Researcher: The starting design is a 65-residue minibinder against a YubB ferredoxin-like domain-containing protein from an unclassified Fibrobacter.

Target: MKPVIHGIFTLETPAENRVQFNDAVYVLRKHFDDVLSKAPATHSVADGAPTVIDEAGGLQYKTTDEFWLFQIDYEFWTAFAKKFPSIEISLYYGSIFAGEDCGMFLSNGGNISDIRYENGSPDALEFSKSLDGMDGLHEEET

Starting binder: SKKIEKIKEAIEKYLKKVEKLLKVAKKFLEASPPDVNDEIIEIFEEKFKEAGKRFEKSIEEILKQ

How does it sit?

Modeller: All structures and binding outcomes here are computed, not measured. Two binder helices lie across the target's loops and strands. On helix 1, L21, V24 and F28 cover target I96, W68 and F70, while K20 forms a salt bridge with target E66. On helix 2, I43 and F44 also meet target F70, and R54 pairs with target E100. This design is the first template, meaning the best so far, on which each trial builds.

Researcher: The first trial is K13→R + A31→K, in helix 1. K13 grazes target E141, and A31 has no stable contact. What happens?

Modeller: Predicted affinity falls. R13 finds no lasting partner, and K31 only brushes target H43 and V45. These faint contacts do not explain the loss or single out either substitution.

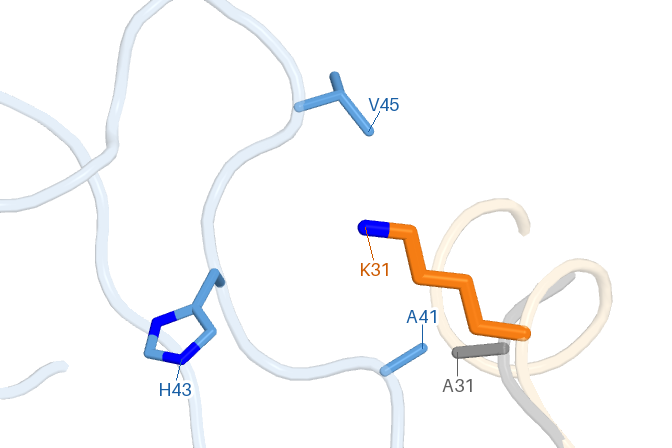
A31→K near target A41, H43 and V45, with the old binder overlaid on the new pose, the old side chain gray, the new orange and target residues blue. Here and below, any dashes link polar atoms that lie close in one sampled model; the text follows the consensus of the predictions, so the two can differ.

Researcher: What about E39→K, where helix 2 rests against target P40?

Modeller: It is predicted to bind far worse, and the binder has no reliable placement. Reversing the charge may bring repulsion from nearby target K2 and K38.

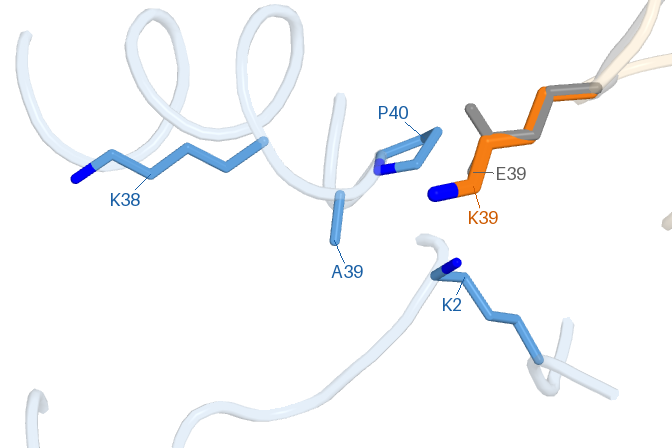
E39→K overlaid on the earlier pose, with target K2, K38 and P40.

Researcher: K27, in helix 1, touches target A46. How does K27→M fare?

Modeller: Predicted affinity rises, and this becomes the template. M27 lies against target V45, A46 and D47, and binder S32 gains a hydrogen bond to target H43. Methionine is flexible like lysine but uncharged, so it probably settles against this loop at less cost in shedding water.

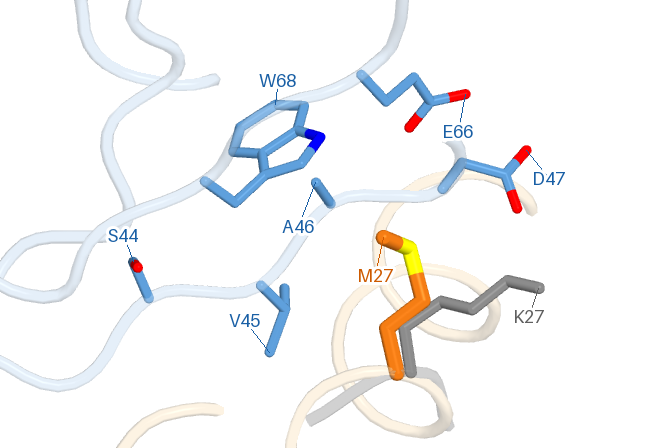
K27→M with target V45, A46, D47 and W68.

Researcher: V36→Q changes a helix 2 residue with no consistent target contact. Does it matter?

Modeller: There is a large predicted loss, with no dependable pose. The old contacts offer no explanation, though the position is near target P40 and a longer, polar side chain might fit poorly there.

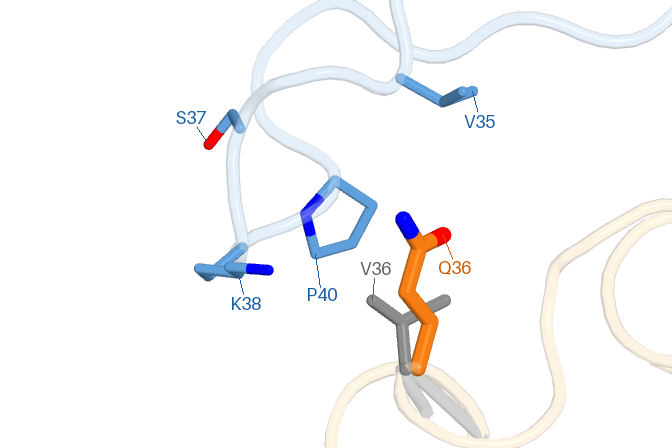
V36→Q superimposed on the earlier pose, near target V35, S37, K38 and P40.

Researcher: F44→Y adds a hydroxyl to the helix 2 ring that meets target V4 and F70. What follows?

Modeller: Predicted affinity falls sharply, and the binder's position becomes uncertain. Both partners are nonpolar, so the hydroxyl may be buried without a hydrogen bond to replace those it makes in water.

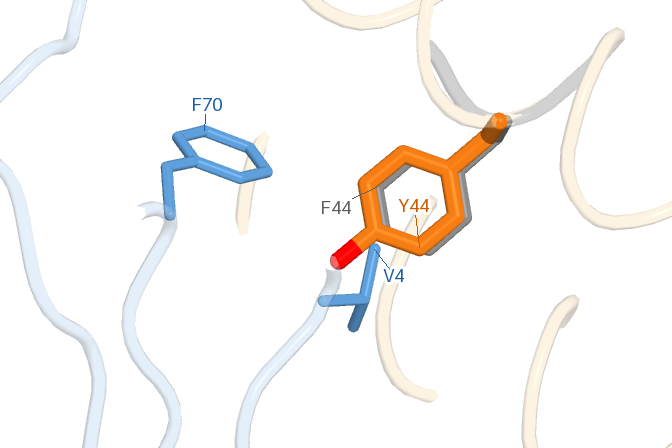
F44→Y placed on the earlier pose, beside target V4 and F70.

Researcher: And F44→Y + E46→W, which also replaces the helix 2 glutamate touching target M1?

Modeller: The pair is expected to hurt badly, and no clear pose emerges. Y44 alone could account for that, so tryptophan offers no evident rescue, but its own effect is unknown.

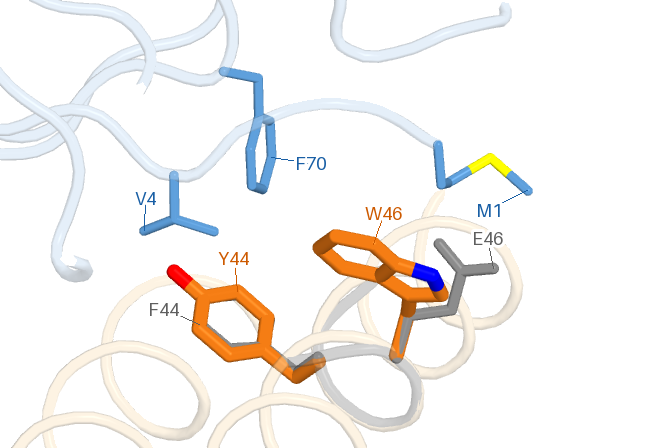
F44→Y + E46→W on the earlier pose, with target M1, V4 and F70.

Researcher: What does E46→Q do alone, at that same contact with target M1?

Modeller: The predicted effect is strongly negative, leaving the binding mode unresolved. Glutamine keeps nearly the same shape, and the contact with target M1 does not explain so large a change.

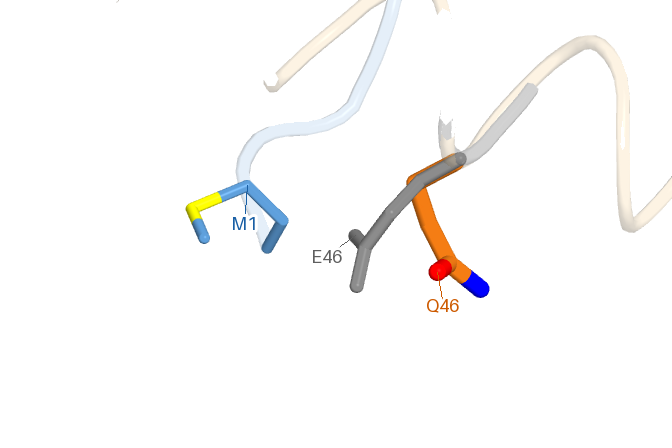
E46→Q overlaid on the earlier pose, next to target M1.

Researcher: A51 sits against target F97 from within helix 2. What about A51→P?

Modeller: This variant is predicted to bind much worse and cannot be placed reliably. Proline lacks the backbone amide hydrogen that a helix uses, so it probably distorts the stretch facing target F97.

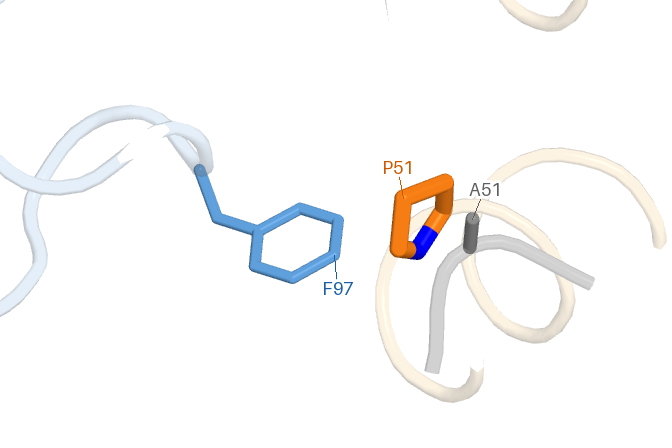
A51→P on the earlier pose, beside target F97.

Researcher: Next is K16→A + K20→Y, in helix 1. In the template, K16 touches target L137 and hydrogen bonds to the backbone of target D135. K20 forms salt bridges with target E66 and D135 and lies along W68, I96 and L137.

Modeller: Predicted affinity drops steeply, with no settled pose. Removing both positive charges beside acidic target residues is a plausible cause, although the trial cannot separate the substitutions.

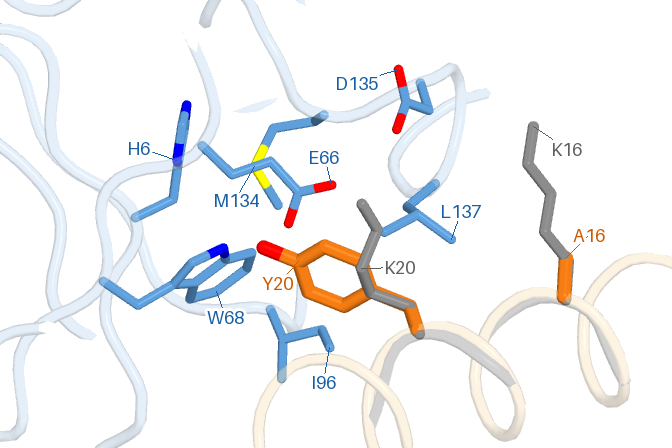
K16→A + K20→Y superimposed on the earlier pose, with target E66, W68, I96, D135 and L137.

Researcher: S32, in the loop between the binder's helices, hydrogen bonds to target H43. How does S32→H do?

Modeller: It brings a large predicted loss, and the arrangement is uncertain. A bulky ring may be unable to reproduce serine's short hydrogen bond in that space.

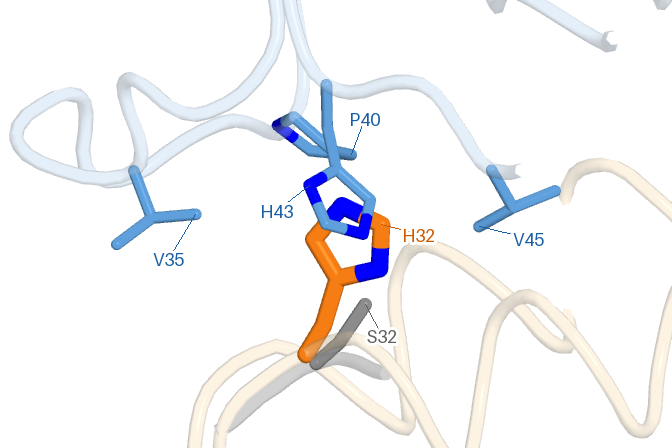
S32→H placed on the earlier pose, near target P40, H43 and V45.

Researcher: V24→F + E50→Y puts an aromatic ring on each helix, where V24 meets target W68 and E50 meets target F97. What is expected?

Modeller: Together they are expected to hurt greatly, and there is no trustworthy pose. Either ring might crowd an existing contact, but neither is tested alone.

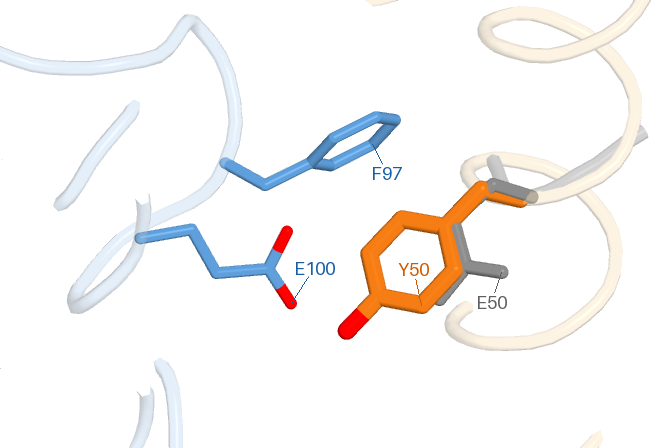
E50→Y on the earlier pose, with target F97 and E100.

Researcher: F28, in helix 1, now touches target H43, S44, V45, W68, L69 and F70. What comes of F28→L?

Modeller: Predicted affinity falls a long way, without a well-defined pose. Leucine is still hydrophobic, but probably cannot span the target's loop and strand as the broad, flat ring does.

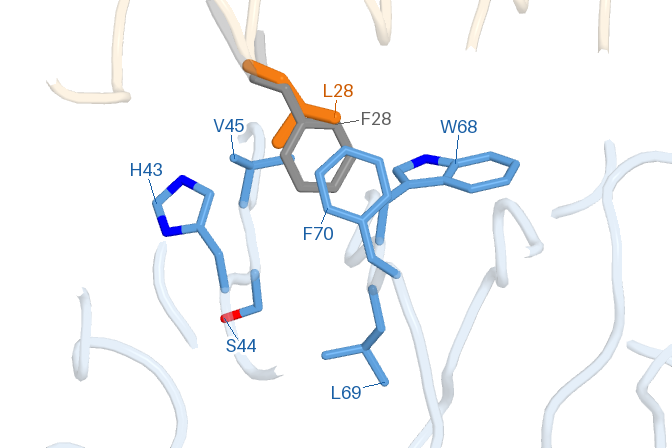
F28→L overlaid on the earlier pose, among target H43, V45, W68 and F70.

Researcher: Consider K17→I + K47→N. On helix 1, K17 touches target F97 and hydrogen bonds to the backbone of target I96. On helix 2, K47 touches target P3 and V4 and hydrogen bonds to the backbone of target K2.

Modeller: That is a large predicted gain, and both substitutions join M27 in the template. I17 rests on target I96, while N47 keeps the backbone bond and touches target M1 and V4. Binder L21 now reaches target V4 and binder E50 reaches target M1, although binder K16 lets go of target D135. Shorter, uncharged side chains may let the helices seat better on this largely nonpolar surface, but the credit belongs to the pair.

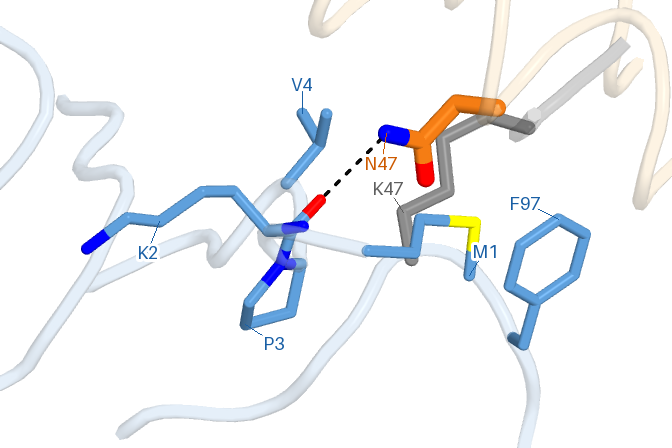
K47→N with target M1, K2, P3 and V4.

Researcher: R54, in helix 2, leans on target F97 and forms a salt bridge with target E100. What does R54→K change?

Modeller: Predicted affinity is about the same, so the template keeps arginine. Lysine preserves both interactions, though binder F28 loses touch with target S44. A long, positive side chain of either kind seems sufficient.

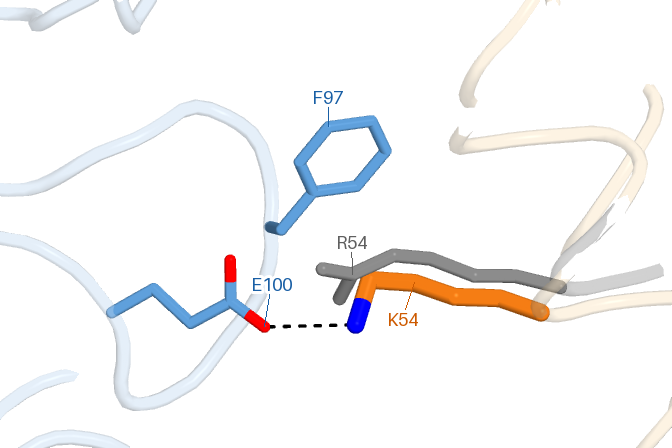
R54→K beside target F97 and E100.

Researcher: And I43→W, where helix 2 meets target K2 and F70?

Modeller: It is predicted to bind far worse. W43 keeps those partners, adds target V4 and W68, and hydrogen bonds to the backbone of target K2. However, the binder shifts, forming some contacts elsewhere while its K20, M27 and F28 lose target L137, D47 and S44 respectively. The large ring probably makes its own contacts at the expense of the overall fit.

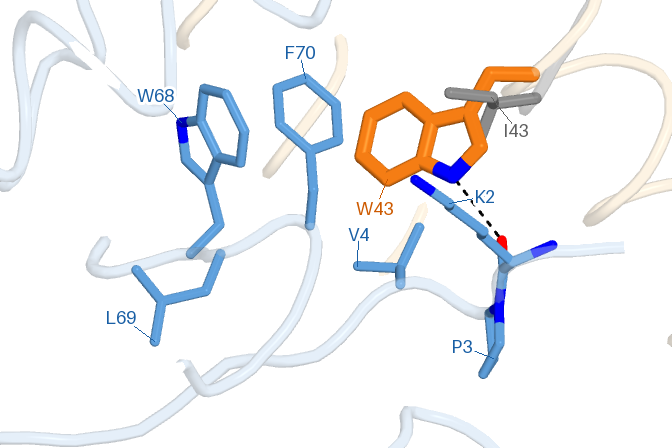
I43→W among target K2, V4, W68 and F70.

Researcher: What about F28→Y + I43→H? In this template F28 touches target S44, A46, W68 and F70, and I43 touches target K2 and F70.

Modeller: The predicted effect is heavily negative. The pose moves and Y28 has no lasting target contact, while H43 keeps isoleucine's partners. Added polarity near target W68 and F70 may be the trouble, but either substitution could contribute.

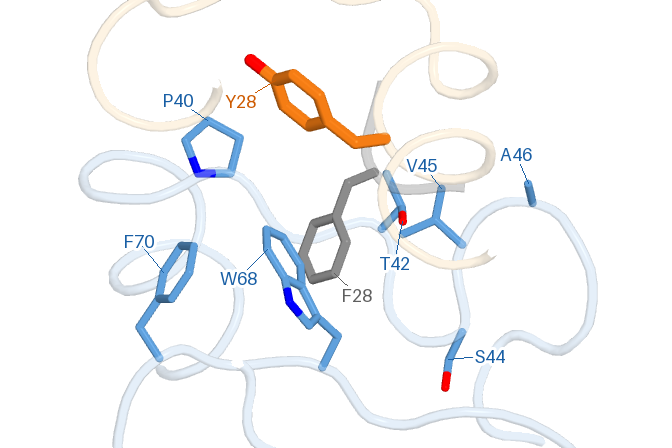
F28→Y with target S44, A46, W68 and F70.

Researcher: E9→R + K49→E reverses a charge on each helix. E9, on helix 1, touches the similarly charged target E141, while K49 has no regular target partner. What is the result?

Modeller: There is little predicted change, and the template stays. R9 only skims target E141 and T142, E49 remains unengaged, and binder M27 loses target A46. The like-charge pairing is gone, but it may cost little so close to the target's chain end.

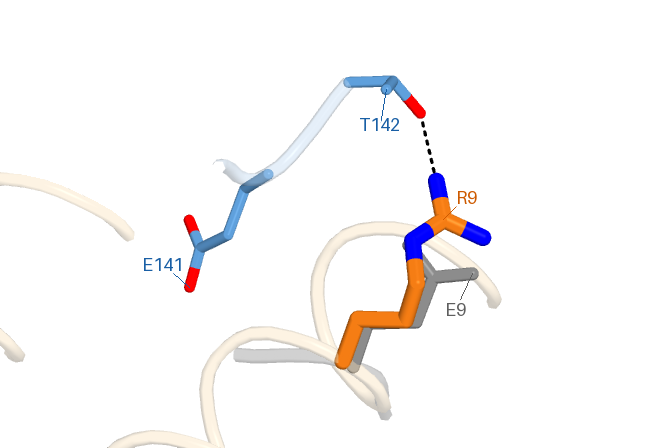
E9→R near target E141 and T142.

Researcher: How does E46→S fare, shortening the helix 2 side chain against target M1?

Modeller: Predicted affinity is essentially level, so glutamate stays. Serine still touches target M1, suggesting that this template does not need the charge. Glutamine's predicted loss comes from an earlier template, and the contacts do not explain the difference.

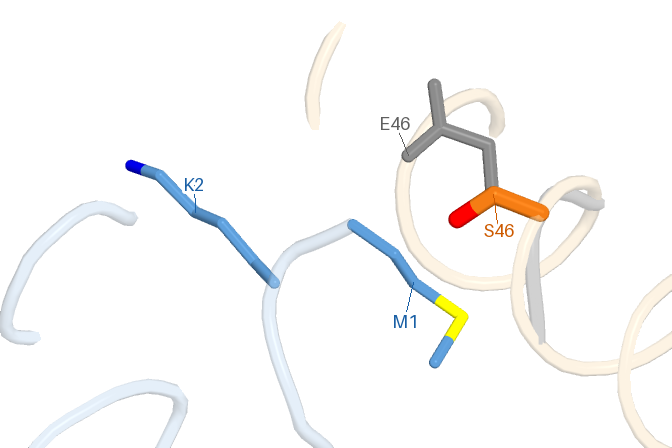
E46→S beside target M1 and K2.

Researcher: Which design is best overall?

Modeller: The one carrying K17→I + K27→M + K47→N. It is predicted to bind far better than the start, with a confidently modelled interface.

Final binder: SKKIEKIKEAIEKYLKIVEKLLKVAKMFLEASPPDVNDEIIEIFEENFKEAGKRFEKSIEEILKQ

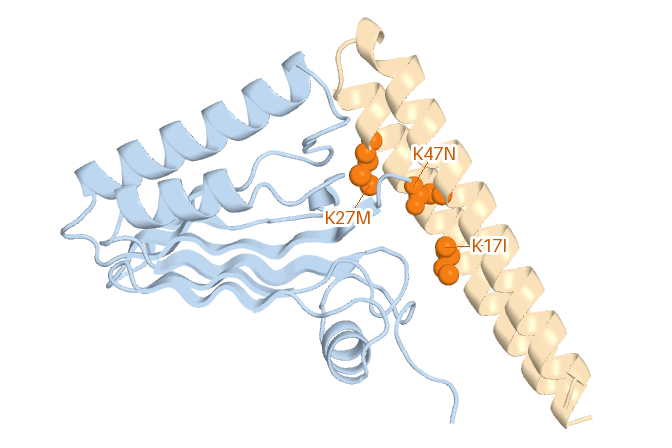
The whole final complex, with the target pale blue, the binder pale orange and the side chains from K17→I + K27→M + K47→N as orange spheres.

Researcher: What does this target want from a binder?

Modeller: The predictions favor a closely fitted hydrophobic centre, with binder L21, V24, F28, I43 and F44 covering target V4, W68, F70 and I96. Phenylalanine is preferred at 28 and 44 over the alternatives tried. Around that centre, they favor methionine at 27 against the target loop containing A46, and isoleucine at 17 together with asparagine at 47, which hydrogen bonds to the target backbone.

They also favor keeping positive charge where it has acidic partners: binder K20 with target E66 and D135, and arginine or lysine at 54 with target E100. Small S32 and A51 are best retained in the binder, as are V36 and E39. Position 46 accepts serine, though glutamine is disfavored in the template where it is tried.

The things to avoid are added bulk or polarity in the centre, lysine at 39 and proline within helix 2. Extra contacts from one side chain need not raise predicted affinity when the rest of the binder moves to accommodate it.